The binder covers a surface of the target, a DUF424 domain-containing protein from Candidatus Woesearchaeota, where strands expose hydrophobic side chains among a few polar ones. Loops and short helical segments add charged and aromatic residues around them. All structures and binding outcomes described here come from prediction, not from measurement.

Target sequence: MSFVVTRKDLPEGSILVITDKEVLGKVFVEGKKQLDLSKPFYHGEEKTIEKIKEEIKSTYILHLSGENSVSLGVELGLVDNNRIIWIQNVPHAEVVLEKWS

Starting minibinder, 85 residues: MKKFKNVDELLKDNKKAMKNKSDYKKVFTLQIYMNLLIEYYRKGKFNKKDLKKFEKFIDEQFKTKKQKELVEEYVDIDFFKIQLQ

This is the structural model for those sequences.
Amino acid sequence: MSFVVTRKDLPEGSILVITDKEVLGKVFVEGKKQLDLSKPFYHGEEKTIEKIKEEIKSTYILHLSGENSVSLGVELGLVDNNRIIWIQNVPHAEVVLEKWS
Amino acid sequence: MKKFKNVDELLKDNKKAMKNKSDYKKVFTLQIYMNLLIEYYRKGKFNKKDLKKFEKFIDEQFKTKKQKELVEEYVDIDFFKIQLQ
Repeated sequence: MSFVVTRKDLPEGSILVITDKEVLGKVFVEGKKQLDLSKPFYHGEEKTIEKIKEEIKSTYILHLSGENSVSLGVELGLVDNNRIIWIQNVPHAEVVLEKWS
Repeated sequence: MKKFKNVDELLKDNKKAMKNKSDYKKVFTLQIYMNLLIEYYRKGKFNKKDLKKFEKFIDEQFKTKKQKELVEEYVDIDFFKIQLQ
């Protein structure tokens, strides 16, 4: 399993975007719902789970796309199942990790 | 966790948090408050009219081309809109 990761460093905090490589660049459509994973928001580079866990420590907002990425967030105790949305059987979630949650 | 009685209180607080801040701070703050809005909607505390108010708030706070480009780069608005429909 491969993860594509981008880190967005803002003055107020960091956003970490983790996407399964197999879903990156795809557009998901279900009725009127559309989610486009080709957007620049998702562009990044491959990283290991070990590196991801290290980067999460300084992350304020975590965005996850794909079964493996979302499962990682759940396994780490960071994502409640009620925060997961499903489009064409692919899960997505975003959570606030620090003092905002 | 900050608690809000209604969407108007959430939007007032969101606006206060954005006051006199850079566009980057505004975008970061927007993402936080969108997550809060989703939580309240799932818990039945907010409704579709409240979501319309939030969409209008976004348009009011991010008007320039530069601001809209930052929102597209740092936030996936479609991700949040899906959860509100």

Initially, the binder's helix 2 lays F28 against target L10, E12, G13, Y60 and I61, while its Q31 and N35 hydrogen-bond to target E94. From helix 5, binder F79 and I82 cover the area around target I85. Each candidate is made from the current lead and compared with it.

## Candidate 1

The binder mutations Y24→H and I82→F leave predicted binding about the same. In helix 2, histidine touches target L10 as tyrosine does. In helix 5, phenylalanine keeps target K33 but exchanges L35, I85 and I87 for Q34, with no evident net benefit. The starting design remains the current lead.

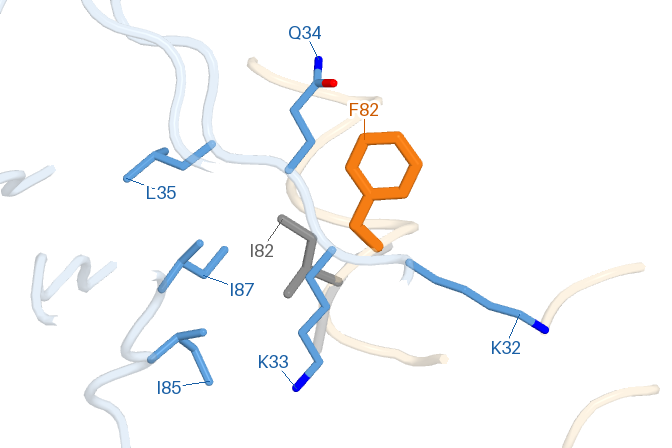
I82→F near target K33, Q34, L35, I85 and I87, with the old side chain gray, the new one orange and target residues blue. The close-ups each come from a single predicted structure, whose polar contacts are dashed; the description keeps to bonds found in a majority of the models.

## Candidate 2

Y24→L and F28→L, both in helix 2, are predicted to strengthen binding greatly. Binder position 24 gives up its contact with target L10, and the smaller side chain at 28 rests on just K8 and L10 of the target. The pose shifts, bringing binder M1 to target V96 and E98. Removing aromatic bulk may let the helix settle more favorably, although the two mutations are not separated. Both are carried forward.

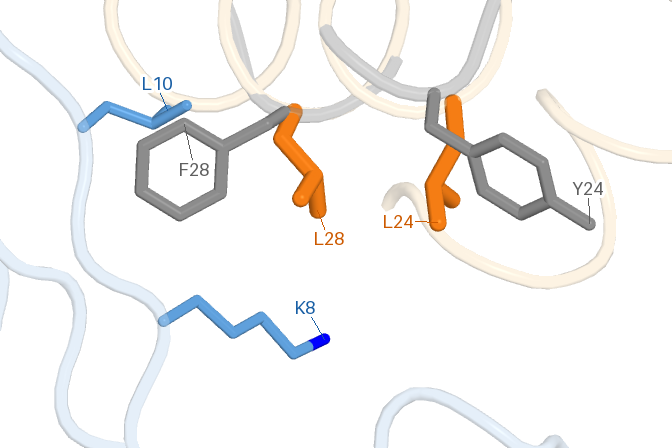
F28→L and Y24→L beside target K8 and L10, with the old binder laid onto the new pose.

## Candidate 3

Together, K21→R, N35→S and E39→H are expected to enhance affinity. The binder's loop arginine preserves a salt bridge to target E12 and also reaches P11. In helix 2, serine stays against target I61 and adds a hydrogen bond to E94, while histidine keeps contact with target V96 but loses glutamate's hydrogen bond to that backbone and its salt bridge to R83. A compact hydroxyl side chain may suit the space near target E94, but the gain belongs to the set. All three mutations enter the current lead.

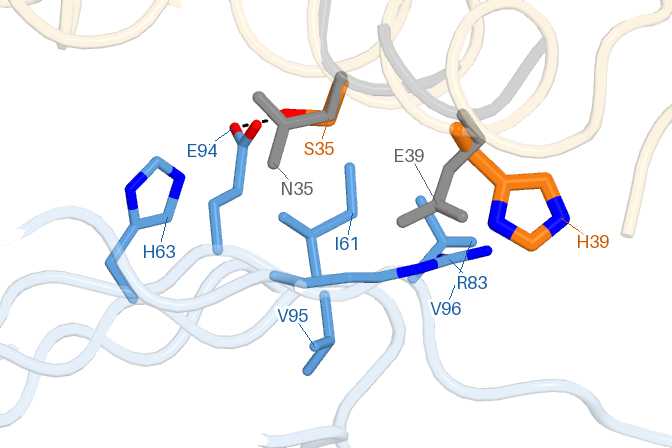
N35→S and E39→H with target I61, R83, E94 and V96.

## Candidate 4

With R42→Y, E73→D and I77→L, the predicted stability of the complex hardly moves. Tyrosine in helix 2 still meets target R83, without arginine's like charge. Aspartate in helix 4 retains contact with target P40 and a main-chain hydrogen bond to F41, which requires no particular side chain. Binder position 77 is marginal to the interface with either residue. The current lead is kept.

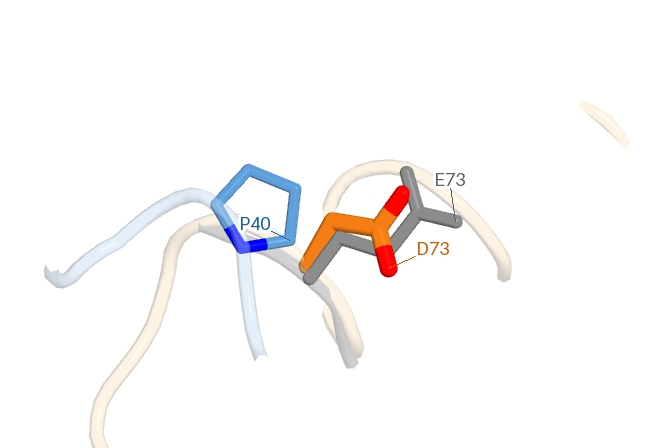
E73→D next to target P40.

## Candidate 5

R21→Y, L36→F and V75→T make little difference to expected affinity and are not retained. Tyrosine replaces the salt bridge to target E12 with a hydrogen bond and packing, plausibly a fair exchange. Phenylalanine in helix 2 loses leucine's contact with target V96, and binder loop position 75 only grazes the target before and after.

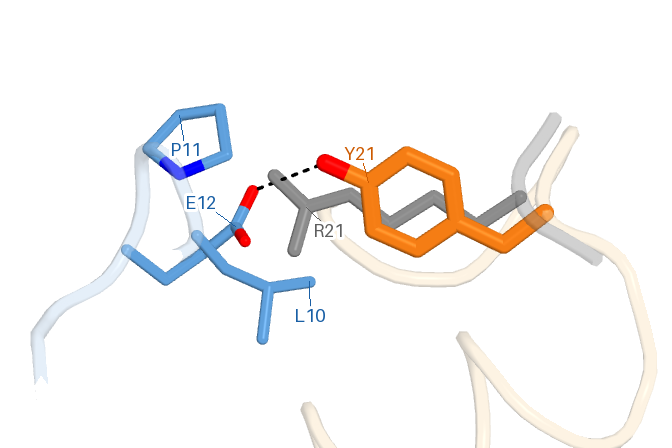
R21→Y alongside target L10, P11 and E12.

## Candidate 6

The candidate carrying L28→V and K43→R is predicted to bind about as tightly as the current lead, which stays. Valine reaches the same target residues as leucine, K8 and L10, suggesting that a shorter aliphatic group suffices. The new arginine in helix 2 puts positive charge near target R83 without an apparent net penalty.

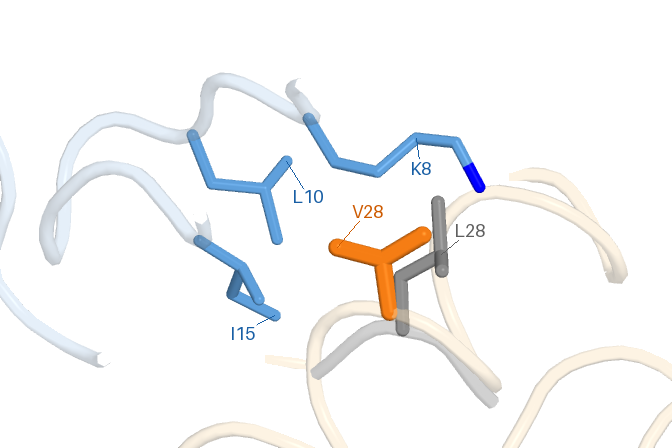
L28→V with target K8, L10 and I15.

## Candidate 7

Two helix 4 mutations, E73→D and Y74→D, have essentially no effect on modelled binding. The backbone hydrogen bond from binder position 73 to target F41 persists, while removing the tyrosine ring leaves only a glancing contact between position 74 and target P40. That ring therefore seems to contribute little. Neither mutation is adopted.

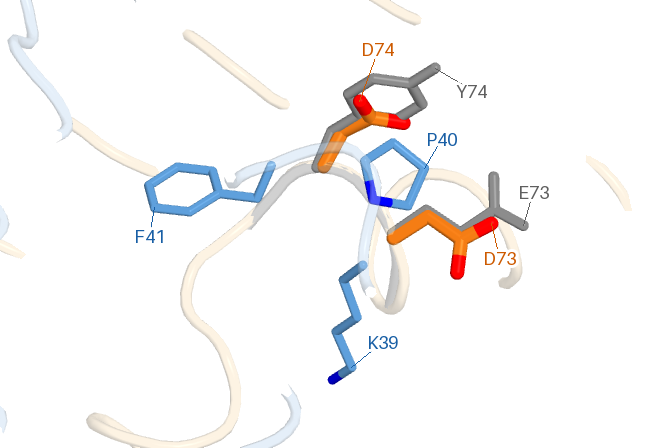
E73→D and Y74→D beside target K39, P40 and F41.

## Candidate 8

Pairing I32→L with E73→D leaves predicted affinity level, and the current lead stands. Binder I32, in helix 2, sits among target L10, E12, I15, Y60 and I61. Leucine keeps all of these except I15, so a hydrophobic isomer appears to fill the site adequately. The aspartate again preserves glutamate's contacts.

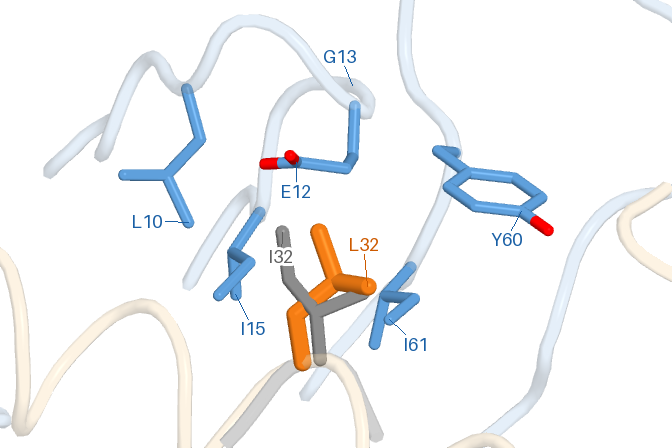
I32→L among target L10, E12, I15, Y60 and I61.

## Candidate 9

R21→V, Q31→W and Q85→D are predicted to destabilize the complex severely and are discarded. Binder Q31 lies against target I15 and F41 and hydrogen-bonds to H63. Tryptophan touches all three but bonds to target E94 instead, and binder E73 and D76 lose their hydrogen bonds to target F41 and Y42. The large ring may displace this neighboring part of the interface. However, valine also abandons target P11 and E12, and the terminal aspartate loses a bond to the backbone of target K32, so the cause may be shared.

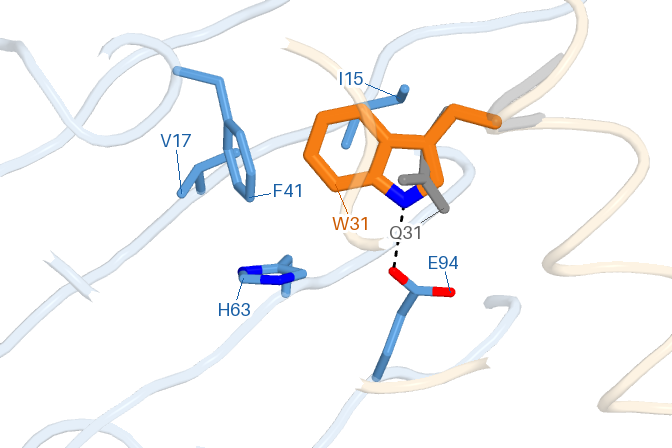
Q31→W with target I15, F41, H63 and E94.

## Candidate 10

R42→Y and I77→L, now without the helix 4 aspartate, are predicted neither to strengthen nor to weaken binding appreciably. Tyrosine takes arginine's place against target R83, and leucine makes no lasting contact. Relieving the like-charge pairing apparently gains little, perhaps because water already screens it. The current lead is unchanged.

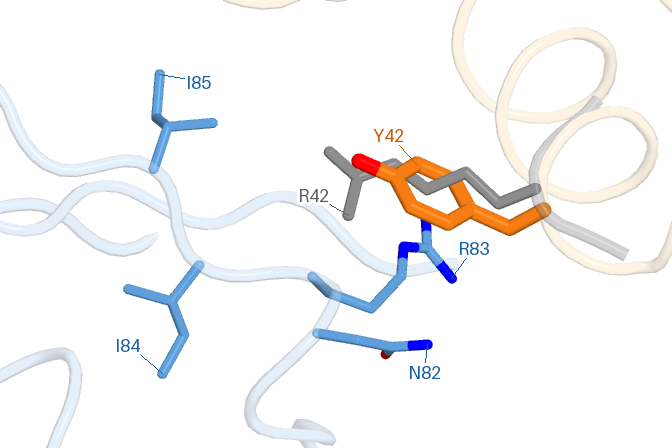
R42→Y near target N82 and R83.

## Candidate 11

Expected affinity holds steady after L28→A and R42→V, and neither is carried forward. Alanine loses target K8 but still touches L10, while valine maintains contact with target R83. Since even alanine serves at binder position 28, the earlier gain seems more consistent with removing bulk than with a special fit of leucine there.

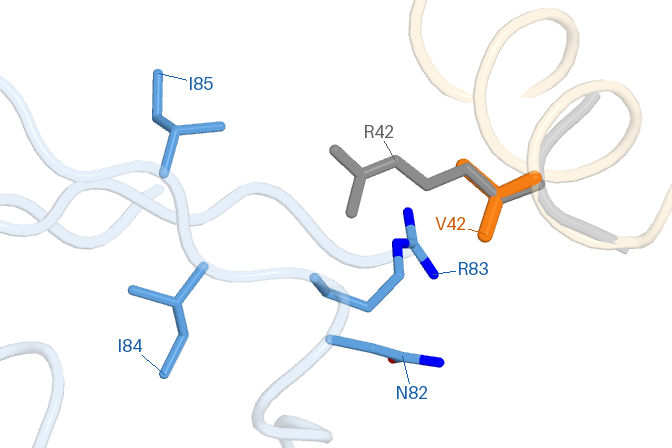
R42→V beside target N82, R83, I84 and I85.

## Candidate 12

The helix 2 mutations T29→V and S35→V are expected to reduce affinity sharply. Binder position 29 only brushes target L10 and E12 in either form, which points toward position 35 without isolating it. There, valine presses against target I61 and E94 but offers no hydrogen bond. A branched, nonpolar group may crowd the site and shield the carboxylate from water. The current lead is retained.

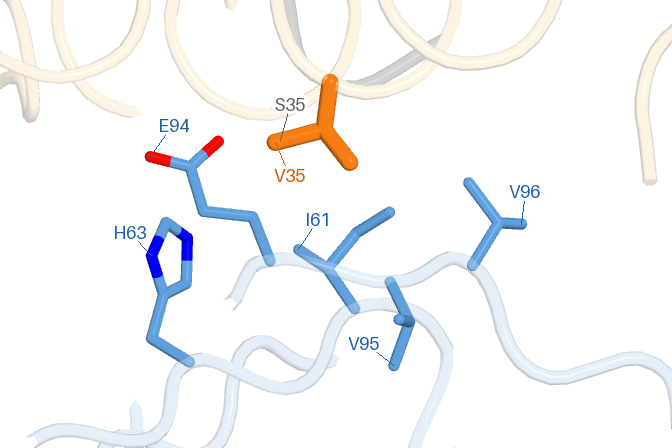
S35→V with target I61, H63, E94 and V96.

## Candidate 13

With Q31→M, I32→M and K43→E, the binder is predicted to bind much more weakly, and the set is dropped. Methionine at 31 preserves packing but replaces the hydrogen bond to target H63 with a nonpolar contact. Methionine at 32 keeps all of isoleucine's partners and adds target G13, while position 43 loses its faint contact with target R83. The contacts do not readily explain so large a loss; the missing amide and the cost of ordering flexible methionines are possibilities.

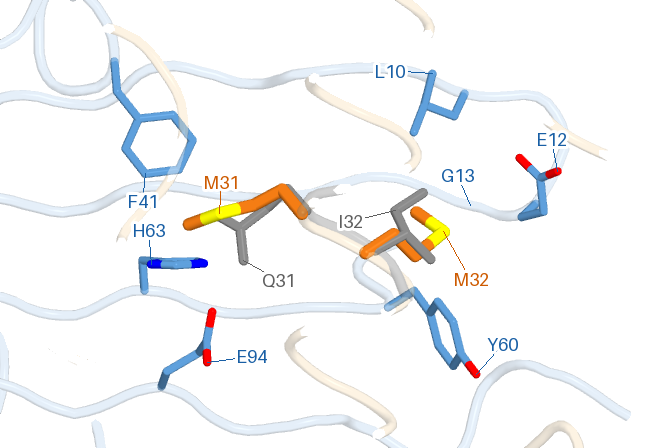
I32→M and Q31→M amid target L10, E12, G13, F41, Y60 and H63.

## Candidate 14

K2→N, I32→R and Y33→H are predicted to weaken binding. Arginine loses isoleucine's contacts with target I15 and Y60, and its charge probably suits this largely hydrophobic patch poorly. The binder's N-terminus also disengages: position 2 loses its backbone hydrogen bond to target Y60, and binder M1 leaves target Y60, V96 and E98. Position 33 has little contact to lose. The current lead stays in place.

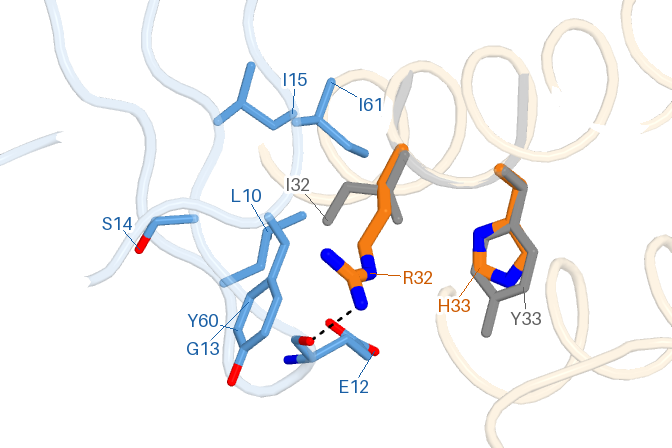
I32→R and Y33→H near target L10, E12, I15, Y60 and I61.

## Candidate 15

Modelled binding is much the same with K25→E and H39→E, so neither is kept. Restoring glutamate at binder position 39 recovers the salt bridge to target R83 while maintaining contact with V96. Position 25 continues to skim target L10. This suggests that histidine is not essential to the gain in candidate 3.

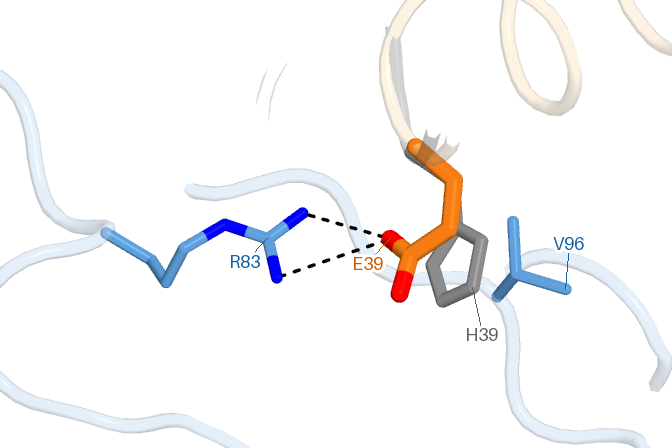
H39→E with target R83 and V96.

## Candidate 16

The combination of S35→Y, R42→E and F79→L is predicted to destabilize the complex greatly. Tyrosine spreads over target I15, I61, H63 and E94 and hydrogen-bonds to H63, while serine's bond to target E94 and binder Q31's bond to H63 disappear. In helix 5, leucine keeps target H92 but loses I85 and E94. Crowding at 35, poorer coverage at 79 or both may outweigh the new salt bridge from binder E42 to target R83. None of the mutations is adopted.

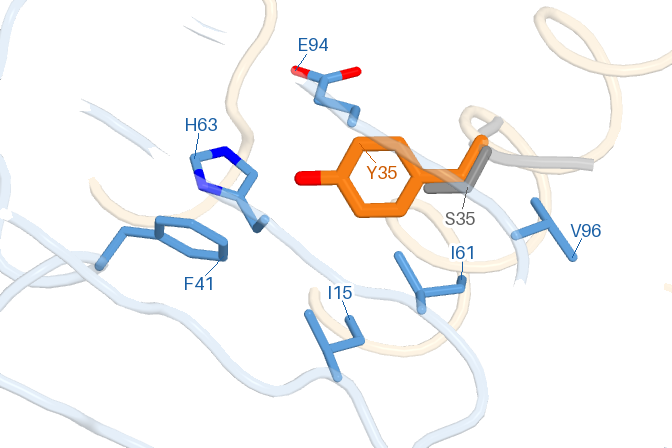
S35→Y among target I15, I61, H63 and E94.

## Candidate 17

S35→G and I82→V yield no clear change in predicted affinity, leaving the current lead as it is. Valine covers target K33 and I85 just as isoleucine does. Glycine gives up the hydrogen bond to target E94 with little apparent cost. Set beside the valine and tyrosine variants at binder position 35, this implies that small size matters more there than the hydroxyl.

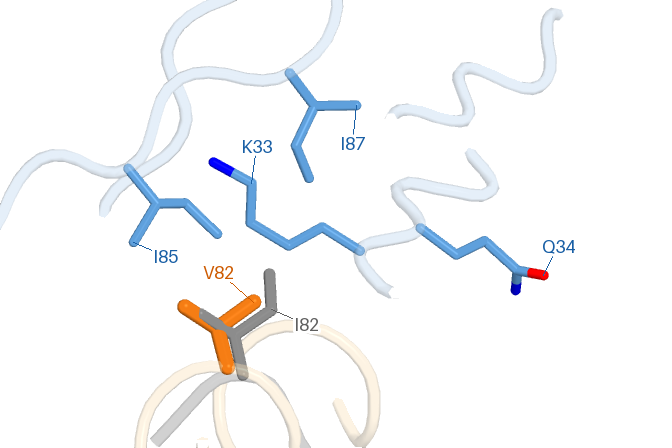
I82→V beside target K33, Q34, I85 and I87.

## Candidate 18

After M1→L and Y74→N, the complex is predicted to be about as stable as before, and neither mutation is retained. Leucine holds target Y60 but loses V96 and E98, and asparagine makes only slight contact with target P40. Binder K2 and Q31 also lose their hydrogen bonds to target Y60 and H63, so neither bond appears indispensable.

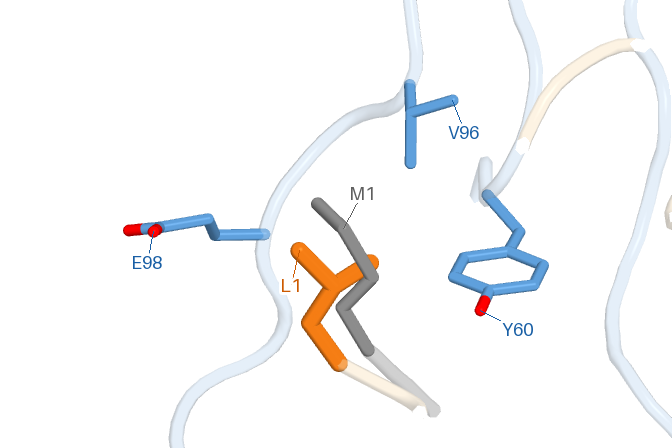
M1→L with target Y60, V96 and E98.

## The resulting design and the target's preferences

The best design overall is candidate 3, which carries K21→R, Y24→L, F28→L, N35→S and E39→H. It is predicted to bind far more tightly than the starting design, and its interface is modelled with confidence.

Final sequence: MKKFKNVDELLKDNKKAMKNRSDLKKVLTLQIYMSLLIHYYRKGKFNKKDLKKFEKFIDEQFKTKKQKELVEEYVDIDFFKIQLQ

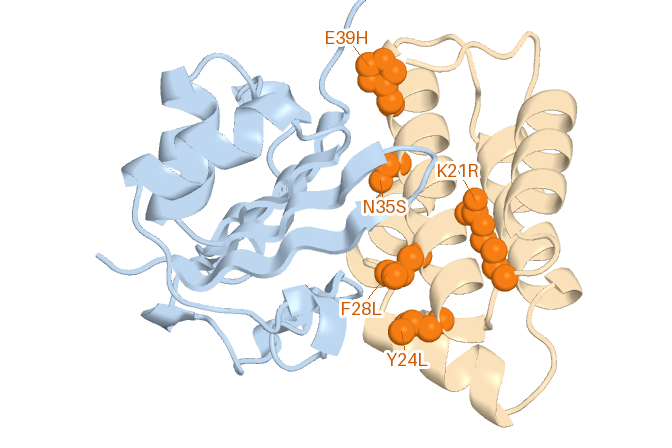
The final complex, with the target pale blue, the binder pale orange and side chains that differ from the start shown as orange spheres.

The predictions favor an interface built around helix 2, with modestly sized side chains facing the target. Binder position 28 suits leucine, valine or alanine against target L10. Position 31 does best with glutamine beside target H63, although its hydrogen bond alone cannot explain this. Position 32 suits isoleucine or leucine against target L10, Y60 and I61, and position 35 suits serine or glycine near target E94.

A second group of contacts extends the interface. Binder D76 and D78 make polar interactions with target Y42, H63, H92, Q34 and K39, though neither aspartate is tested by mutation. Binder F79 supplies an aromatic ring over target I85, H92 and E94, next to a hydrophobic residue at binder position 82. Binder positions 39, 42, 73 and 74 are more permissive, and candidates adding a salt bridge to target R83 show no predicted gain.

The predictions argue against aromatic residues at both 24 and 28, tryptophan or methionine at 31, arginine at 32, and branched or bulky residues at 35. Methionine at 32 and leucine at 79 are also suspect. Because these mutations occur in combinations, each warning is an inference, with the most consistent support for keeping position 35 small.